Nanobody design against a macro domain-containing protein

Target, a macro domain-containing protein: MDFREIQQDLFAMDDHYTLAHCISADARMGAGIAVQFRQRFGLEILQEQAQQEPLEIGQCYSVGRTLNLVTKAKFSNKPTYQSFTRAVESMRDICVRDGLNKLAMPQIGCGLDRLKWDKVRGIIQDAFAETDVEIVVCTL

Starting nanobody, numbered sequentially along its chain like the target: QVQLVESGGGLVRTGGSLRLSCAASGSSLSRYLVKWYRQAPGLQREWIATILSKDKSQYASSVEGRFTGSRENEETVYLYLNNLEPEDTAVYYCEVQSLKTGEFYWGQGTQVTVSS

A model of the two together, with the target as the first chain:
Amino acid sequence: MDFREIQQDLFAMDDHYTLAHCISADARMGAGIAVQFRQRFGLEILQEQAQQEPLEIGQCYSVGRTLNLVTKAKFSNKPTYQSFTRAVESMRDICVRDGLNKLAMPQIGCGLDRLKWDKVRGIIQDAFAETDVEIVVCTL
Amino acid sequence: QVQLVESGGGLVRTGGSLRLSCAASGSSLSRYLVKWYRQAPGLQREWIATILSKDKSQYASSVEGRFTGSRENEETVYLYLNNLEPEDTAVYYCEVQSLKTGEFYWGQGTQVTVSS
């Protein structure tokens, strides 16, 4: 695993990078960076499913170039470190299975979700420790 | 549990076309994310397409404009391969992820061989 934190617009990363973000099980994607993911990447299939039944907390959903980590029940809720860790491990399993060797992401789980970056970084690094995945964390 | 069967592979000449299909045995794929991958001998698996709806799909840059995915009914998803080149030679797999549970399933693949 190669892990870097850089100042860069996530959406300017070249198309070899798979882009990850966190969402709620209701798939609202109504605030923060999730709005741009929803607008750019055709995530309506997740929203349509959530209207019938919520997405599974602790799972990652792979839609085209995106990885969508389900970390909390509703848009306005906060994740726990446990639900976040399960979703990150699900994302790792997808990357290994599907040969996704280049990931880019914001400081997922932080900001509006209020997890602490030092702990989140450790969770990500531990989950990917045995992989050769390149991870780039983009901040503005 | 979902059992997937890919079909439609075969031998074609450069410039030829094929239609691949992915079908669930006796089940609907309407609540599944459906993706196509390919793997050539000695190479890593390559994502090709994600089939979102009847008229909406996403493609890898290596195949965009040549390959077209379609959900024509609830049981079968198609991948139309056009203007095939020898570099497209691979085993093509469909992979599905349940929108309800997040669980993944995949088939045994179908061979596509493109001759000069």
């Amino acid at each position: 695993m190669d892990f870097r934190e850089i100042q860069q617009d996530l959406f300017a990363m070249d198309d070899h990078y798979t882009l990850a973000h966190c969402i709620s099980a209701d798939a609202r994607m109504g605030a923060g960076i999730a709005v741009q993911f929803r607008q750019r990447f055709g995530l309506e299939i997740l929203q349509e499913q959530a209207q019938q039944e919520p997405l599974e907390i602790g799972q990652c959903y792979s839609v085209g170039r995106t990885l969508n980590l389900v970390t909390k029940a509703k848009f306005s809720n906060k994740p726990t470190y446990q639900s976040f860790t399960r979703a990150v491990e699900s994302m790792r399993d997808i990357c290994v299975r599907d040969g996704l060797n280049k990931l880019a992401m914001p400081q997922i789980g932080c900001g509006l979700d209020r997890l602490k970056w030092d702990k989140v970084r450790g969770i990500i690094q531990d989950a990917f420790a045995e992989t050769d995945v390149e991870i780039v964390v983009c901040t503005l | 549990q979902v059992q997937l069967v890919e079909s439609g592979g075969g031998l074609v000449r450069t410039g030829g076309s094929l239609r691949l299909s992915c079908a669930a045995s006796g089940s609907s794929l309407s609540r599944y994310l459906v993706k196509w991958y390919r793997q050539a001998p000695g190479l890593q698996r390559e994502w090709i397409a994600t089939i979102l709806s009847k008229d909406k799909s996403q493609y890898a840059s290596s195949v965009e404009g040549r390959f077209t995915g379609s959900r024509e009914n609830e049981e079968t998803v198609y991948l139309y391969l056009n203007n095939l080149e020898p570099e497209d030679t691979a085993v093509y797999y469909c992979e599905v992820q349940s929108l309800k549970t997040g669980e993944f399933y995949w088939g045994q693949g179908t061979q596509v061989t493109v001759s000069s």

All structures and binding outcomes here were predicted by computation, and none was measured.

Trial 1. L99Y and E103R changed CDR3 of the starting design, the first baseline. L99 lay against target I45 and Q49, with a backbone hydrogen bond to Y61, while E103 had no lasting contact. Predicted binding was essentially unchanged, and neither edit was kept. Y99 retained the backbone bond and rested on target Q49, L55 and Y61, and R103 found no partner. The ring's new packing may have been offset by binder L33 leaving target I45 and Y61.

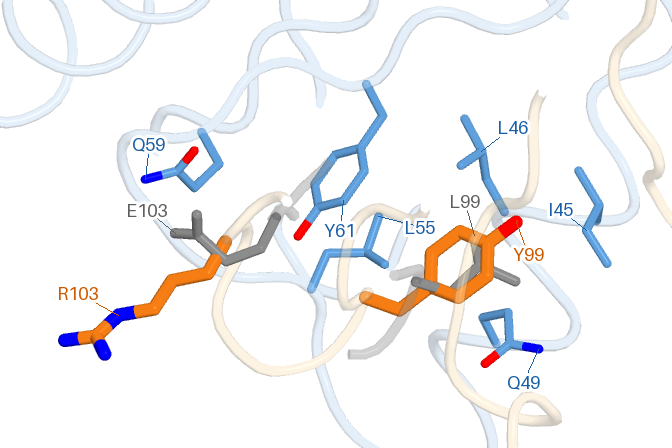
L99Y and E103R, with old side chains in gray, new ones in orange and target residues, including I45, Q49, L55 and Y61, in blue. Dashes in these pictures mark polar contacts in a single prediction; the discussion ignores those that don't recur across predictions.

Trial 2. Y32I, T50K and L99H touched all three CDRs. Y32 grazed target I45, T50 sat against G64, and L99 met I45, Q49 and Y61. The predicted effect was strongly negative. No reliable binding arrangement emerged, so no single edit could be blamed, although a long, charged lysine may fit poorly against the target backbone at G64.

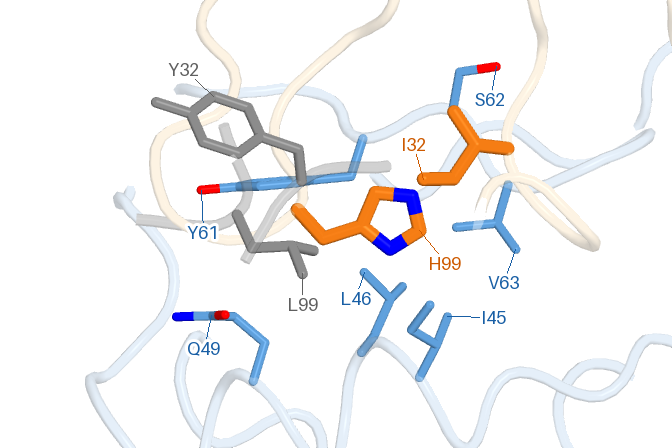
L99H and Y32I near target I45, Q49 and Y61.

Trial 3. G102R replaced a CDR3 glycine that only brushed target Q59 and Y61. Predicted binding was greatly reduced. R102 reached target S90 and hydrogen-bonded to the backbones of G58 and R86, but binder Q97 lost its packing against target Y61, and binder L99 left target I45. Accommodating so long a side chain probably disturbed the rest of the loop.

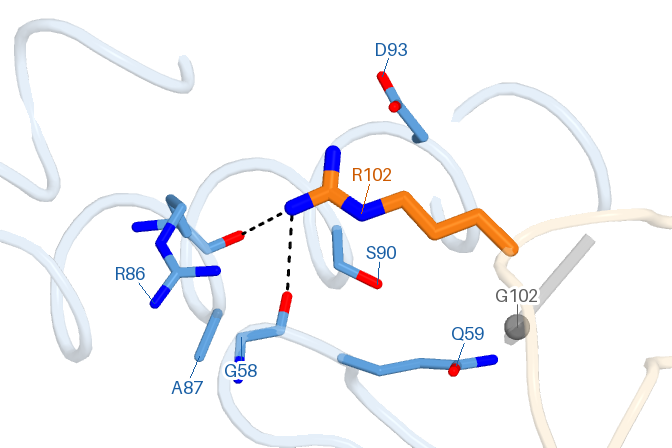
G102R with target G58, R86 and S90, the old binder laid onto the new pose.

Trial 4. K56T, in CDR2, replaced a lysine that formed a salt bridge with target E44. The edit was predicted to be deleterious. T56 made no stable contact, presumably because a short, neutral side chain could neither reach the glutamate nor complement its charge.

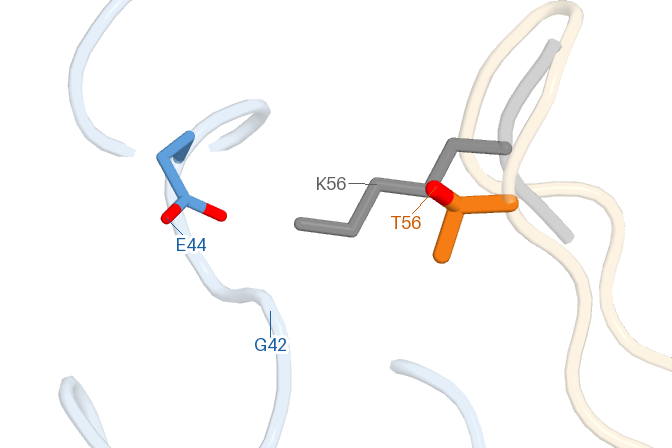
K56T beside target G42 and E44.

Trial 5. R31Y in CDR1 was paired with S98R in CDR3. R31 hydrogen-bonded to target Q52, and S98 lightly touched Y61. Predicted binding fell sharply. Y31 had no consistent partner, and R98 still only skimmed target Y61. Losing the polar contact of R31 was a plausible cause, though the edits were not tested separately.

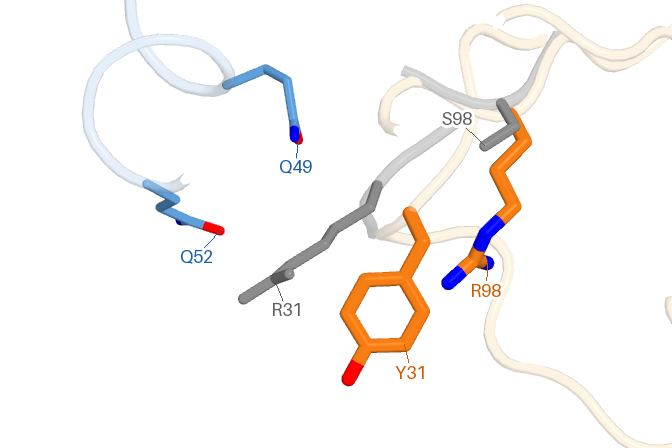
R31Y and S98R, with target Q49 and Q52.

Trial 6. G102A added a methyl group to the CDR3 glycine lying just at the edge of target Q59 and Y61. Predicted binding was improved, and this design became the baseline. A102 packed against both residues, even as binder Q58 lost its bond to the target G64 backbone and binder E95 its salt bridge with target R97. The methyl probably filled a small gap that could not take arginine, and may also have stiffened the loop.

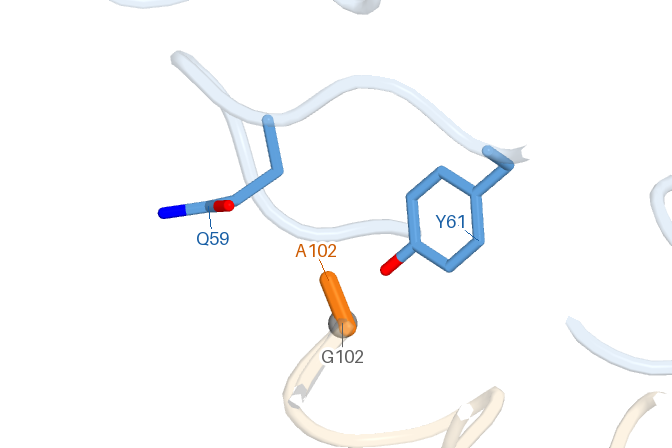
G102A next to target Q59 and Y61.

Trial 7. L52I and L99I exchanged two leucines for their β-branched isomer. L52, in CDR2, was in marginal contact with target G42, I45 and V63, while L99 lay against I45 and Q49 and bonded to Y61 through its backbone. The pair was predicted to be strongly deleterious. Yet I52 packed against target I45, and I99 kept the leucine's contacts, so the contacts did not explain the result.

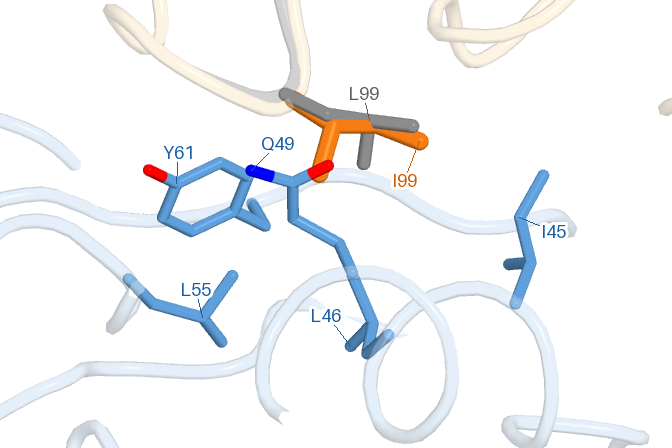
L99I among target I45, Q49, L55 and Y61.

Trial 8. S30T altered a CDR1 serine with no regular partner, and Q58L a CDR2 glutamine that now hydrogen-bonded to the backbone of target F41. The predicted effect was about neutral, and the baseline stood. T30 remained unengaged, while L58 packed against target F41. Trading a hydrogen bond for a nonpolar contact may have been a roughly even exchange.

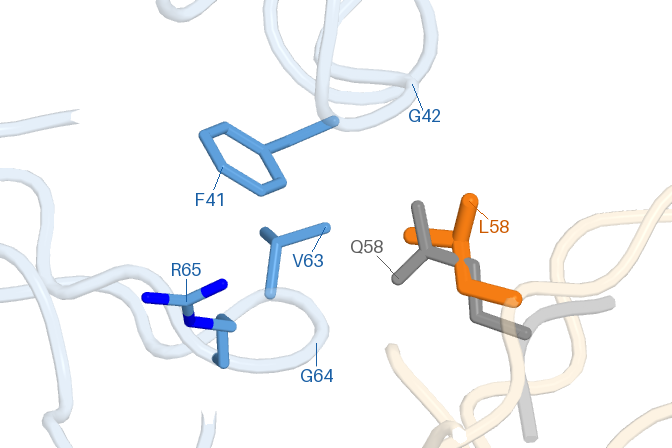
Q58L near target F41, V63 and G64.

Trial 9. Q58L and L99I were combined. Q58 bonded to the target F41 backbone, and L99 touched I45, Q49 and Y61. The combination was predicted to be beneficial, and both edits entered the baseline. L58 rested on target F41, and I99 lay against Q49 and Y61 with its backbone bond intact. In CDR1, the S30 backbone gained a hydrogen bond to target Q49, R31 bonded to that residue's backbone, and L33 reached target L46. Closer seating of CDR1 may explain the gain. Each edit had fared differently with another partner, so neither earned the credit alone.

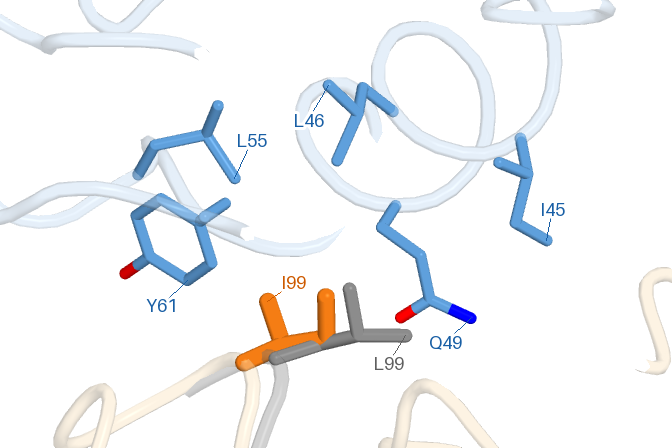
L99I with target L46, Q49 and Y61.

Trial 10. F104Y added a hydroxyl to the CDR3 ring that lay against target I94 and R97. The predicted effect was large and negative. Y104 kept both contacts, but binder S30 and R31 lost their hydrogen bonds to target Q49. The hydroxyl may have been awkward to accommodate, shifting the nanobody enough to loosen CDR1.

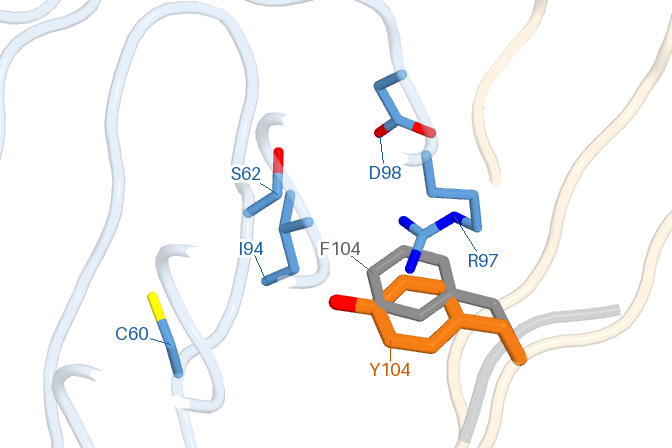
F104Y against target I94 and R97.

Trial 11. T50I and L58V both changed CDR2. T50 by now hydrogen-bonded to the target G64 backbone, and L58 leaned on F41. Predicted binding was much reduced. I50 packed against target V63 and G64 but had no hydroxyl to bond with, and V58 appeared too short to reach F41. CDR1 also lost contacts with target Q49 and Q52. Either edit could have been responsible.

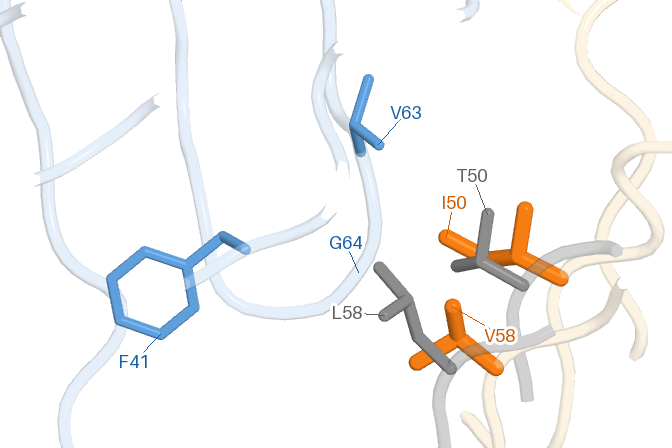
T50I and L58V, with target F41, V63 and G64.

Trial 12. L52I was joined by E95Y and S98V in CDR3. L52 touched target I45, and S98 skimmed Y61. E95 had regained its salt bridge with target R97, while sitting near the like charge of D98. The set was predicted to be highly deleterious. The complex could not be modelled with confidence, leaving the cause open, though a bulky ring in place of the glutamate may have crowded this charged patch.

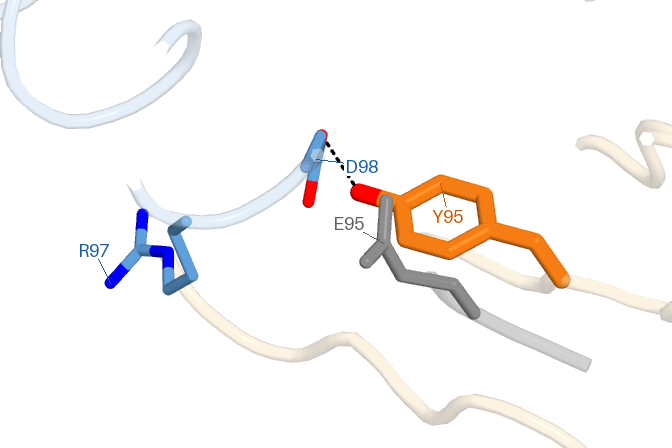
E95Y beside target R97 and D98.

Trial 13. L52E and L58Y made two CDR2 leucines more polar. They had rested on target I45 and F41, respectively. Predicted binding dropped steeply. E52 stayed against target I45 and hydrogen-bonded to the E44 backbone, while Y58 bonded to the F41 backbone and met G64. Binder R31, however, lost its hold on target Q52 and the Q49 backbone. The new bonds perhaps could not repay that loss or the cost of placing a carboxylate near an acidic stretch of the target.

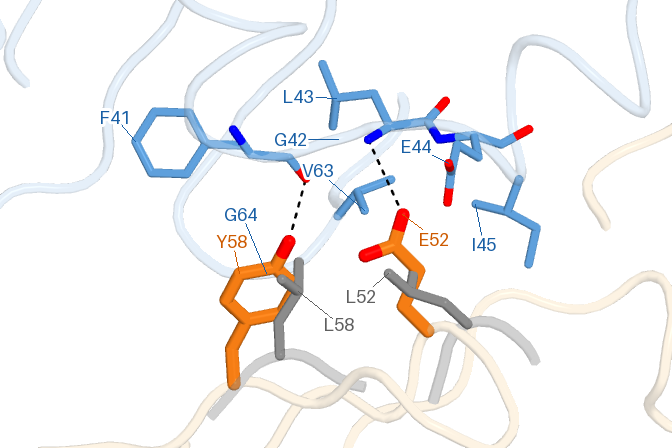
L52E and L58Y, with target F41, E44, I45 and G64.

Trial 14. R31G and I99V shortened two side chains. R31 hydrogen-bonded to target Q49, lay along Q49 and Q52, and formed a salt bridge with E53, while I99 packed against Q49 and Y61. The predicted effect was strongly negative. G31 scarcely reached target Q49, and V99 kept its Q49 contact and backbone bond but no longer packed against Y61. Removing the arginine's network was probably the greater loss, though this was not isolated.

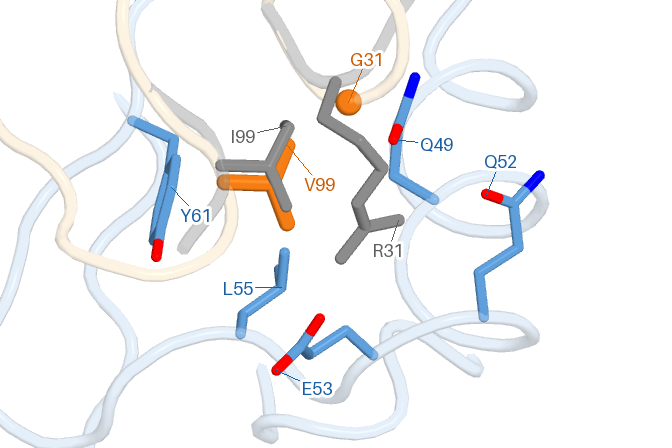
I99V and R31G, with target Q49, Q52, E53 and Y61.

Trial 15. K35L in CDR1 came with K100Y and F104D in CDR3. K35 hydrogen-bonded to target S62, K100 was loosely near E53 and E56, and F104 covered I94 and R97. Predicted binding was severely reduced. With no dependable model of the complex, new contacts could not be assigned. Removing two positive charges and adding a negative one likely suited this largely acidic surface poorly, as did losing the phenyl ring.

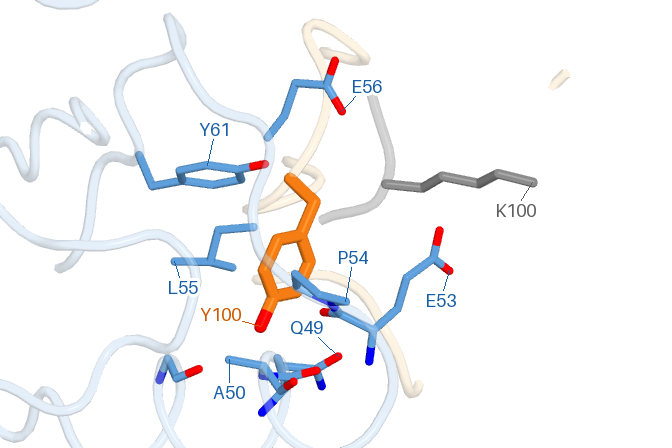
K100Y near target E53, L55 and E56, the variant laid onto the earlier design's pose.

Trial 16. S30T, L52I and K56R each preserved the character of a side chain. The S30 backbone bonded to target Q49, L52 touched I45, and K56 paired with E44. Predicted binding was improved, and all three edits joined the baseline. T30 and I52 kept their predecessors' contacts, while R56 formed its salt bridge with target E48 instead. Arginine's reach and broad charged group may have allowed a better pairing, but the gain belonged to the set as a whole.

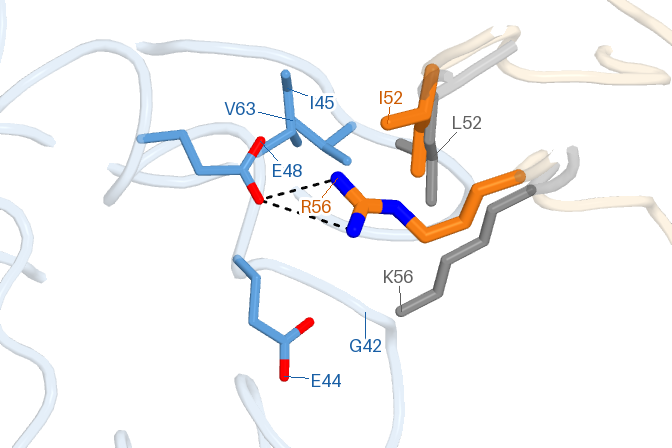
L52I and K56R, with target E44, I45 and E48.

Trial 17. L58W was paired with S98V. L58 now only grazed target F41, G42, V63 and G64, and S98 brushed Y61. The edits were predicted to be strongly deleterious. W58 packed against target F41 and G42, V98 had no persistent contact, and binder T30 and R31 lost hydrogen bonds to target Q49. The large indole may have tilted CDR1 away, or valine may have altered the shape of CDR3.

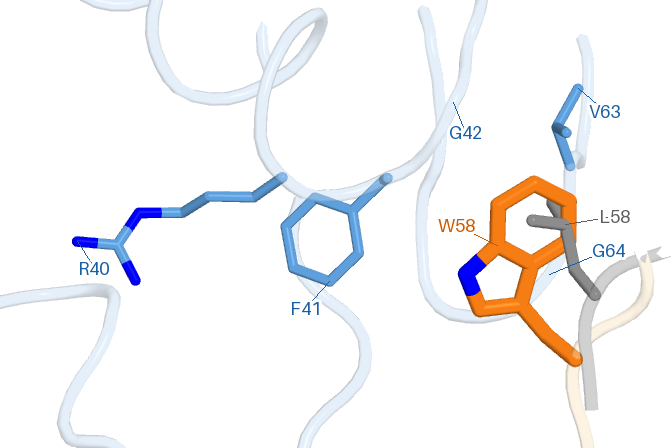
L58W near target F41, G42 and G64.

The best design overall came from trial 16 and carried S30T, L52I, K56R, Q58L, L99I and G102A. Its interface was modelled with confidence, and its predicted binding was greatly improved over the start.

Final nanobody: QVQLVESGGGLVRTGGSLRLSCAASGSSLTRYLVKWYRQAPGLQREWIATIISKDRSLYASSVEGRFTGSRENEETVYLYLNNLEPEDTAVYYCEVQSIKTAEFYWGQGTQVTVSS

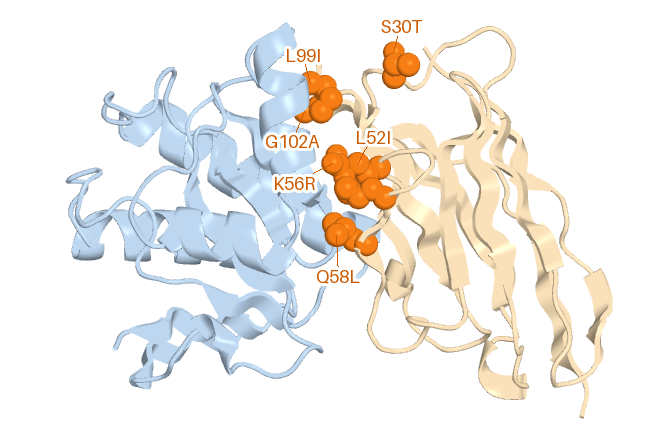
The final complex, with the target in pale blue, the binder in pale orange and side chains that differ from the start as orange spheres.

The predictions favor a binder that covers the target patch formed by I45, L46, Y61 and V63 with medium-sized aliphatic residues, here L33, I52 and I99. In CDR3, they favor keeping the hydrogen bonds from Q97 and the backbone of position 99 to the target's C60–S62 strand, a small alanine at 102 against target Q59 and Y61, and phenylalanine at 104 against target I94 and R97, with framework W106 alongside.

Around this core, the predictions favor positive charges facing the target's acidic residues: R31 toward E53, K35 toward D98, and arginine or lysine at 56 toward E48 or E44. Binder Y37 also bonded to target D98, and T50 supplied a small hydrogen-bonding side chain for the target G64 backbone. The bonds from CDR1 to target Q49 appear especially worth protecting, since several designs with reduced predicted binding lost them after edits elsewhere.

On single-edit evidence, the predictions argue against arginine at 102, tyrosine at 104 and threonine at 56. Combined edits also caution against removing R31, placing an acid at 52, or replacing leucine at 58 with valine or a large aromatic residue. Added contacts alone did not ensure better predicted binding, and even conservative edits were favored only in certain combinations.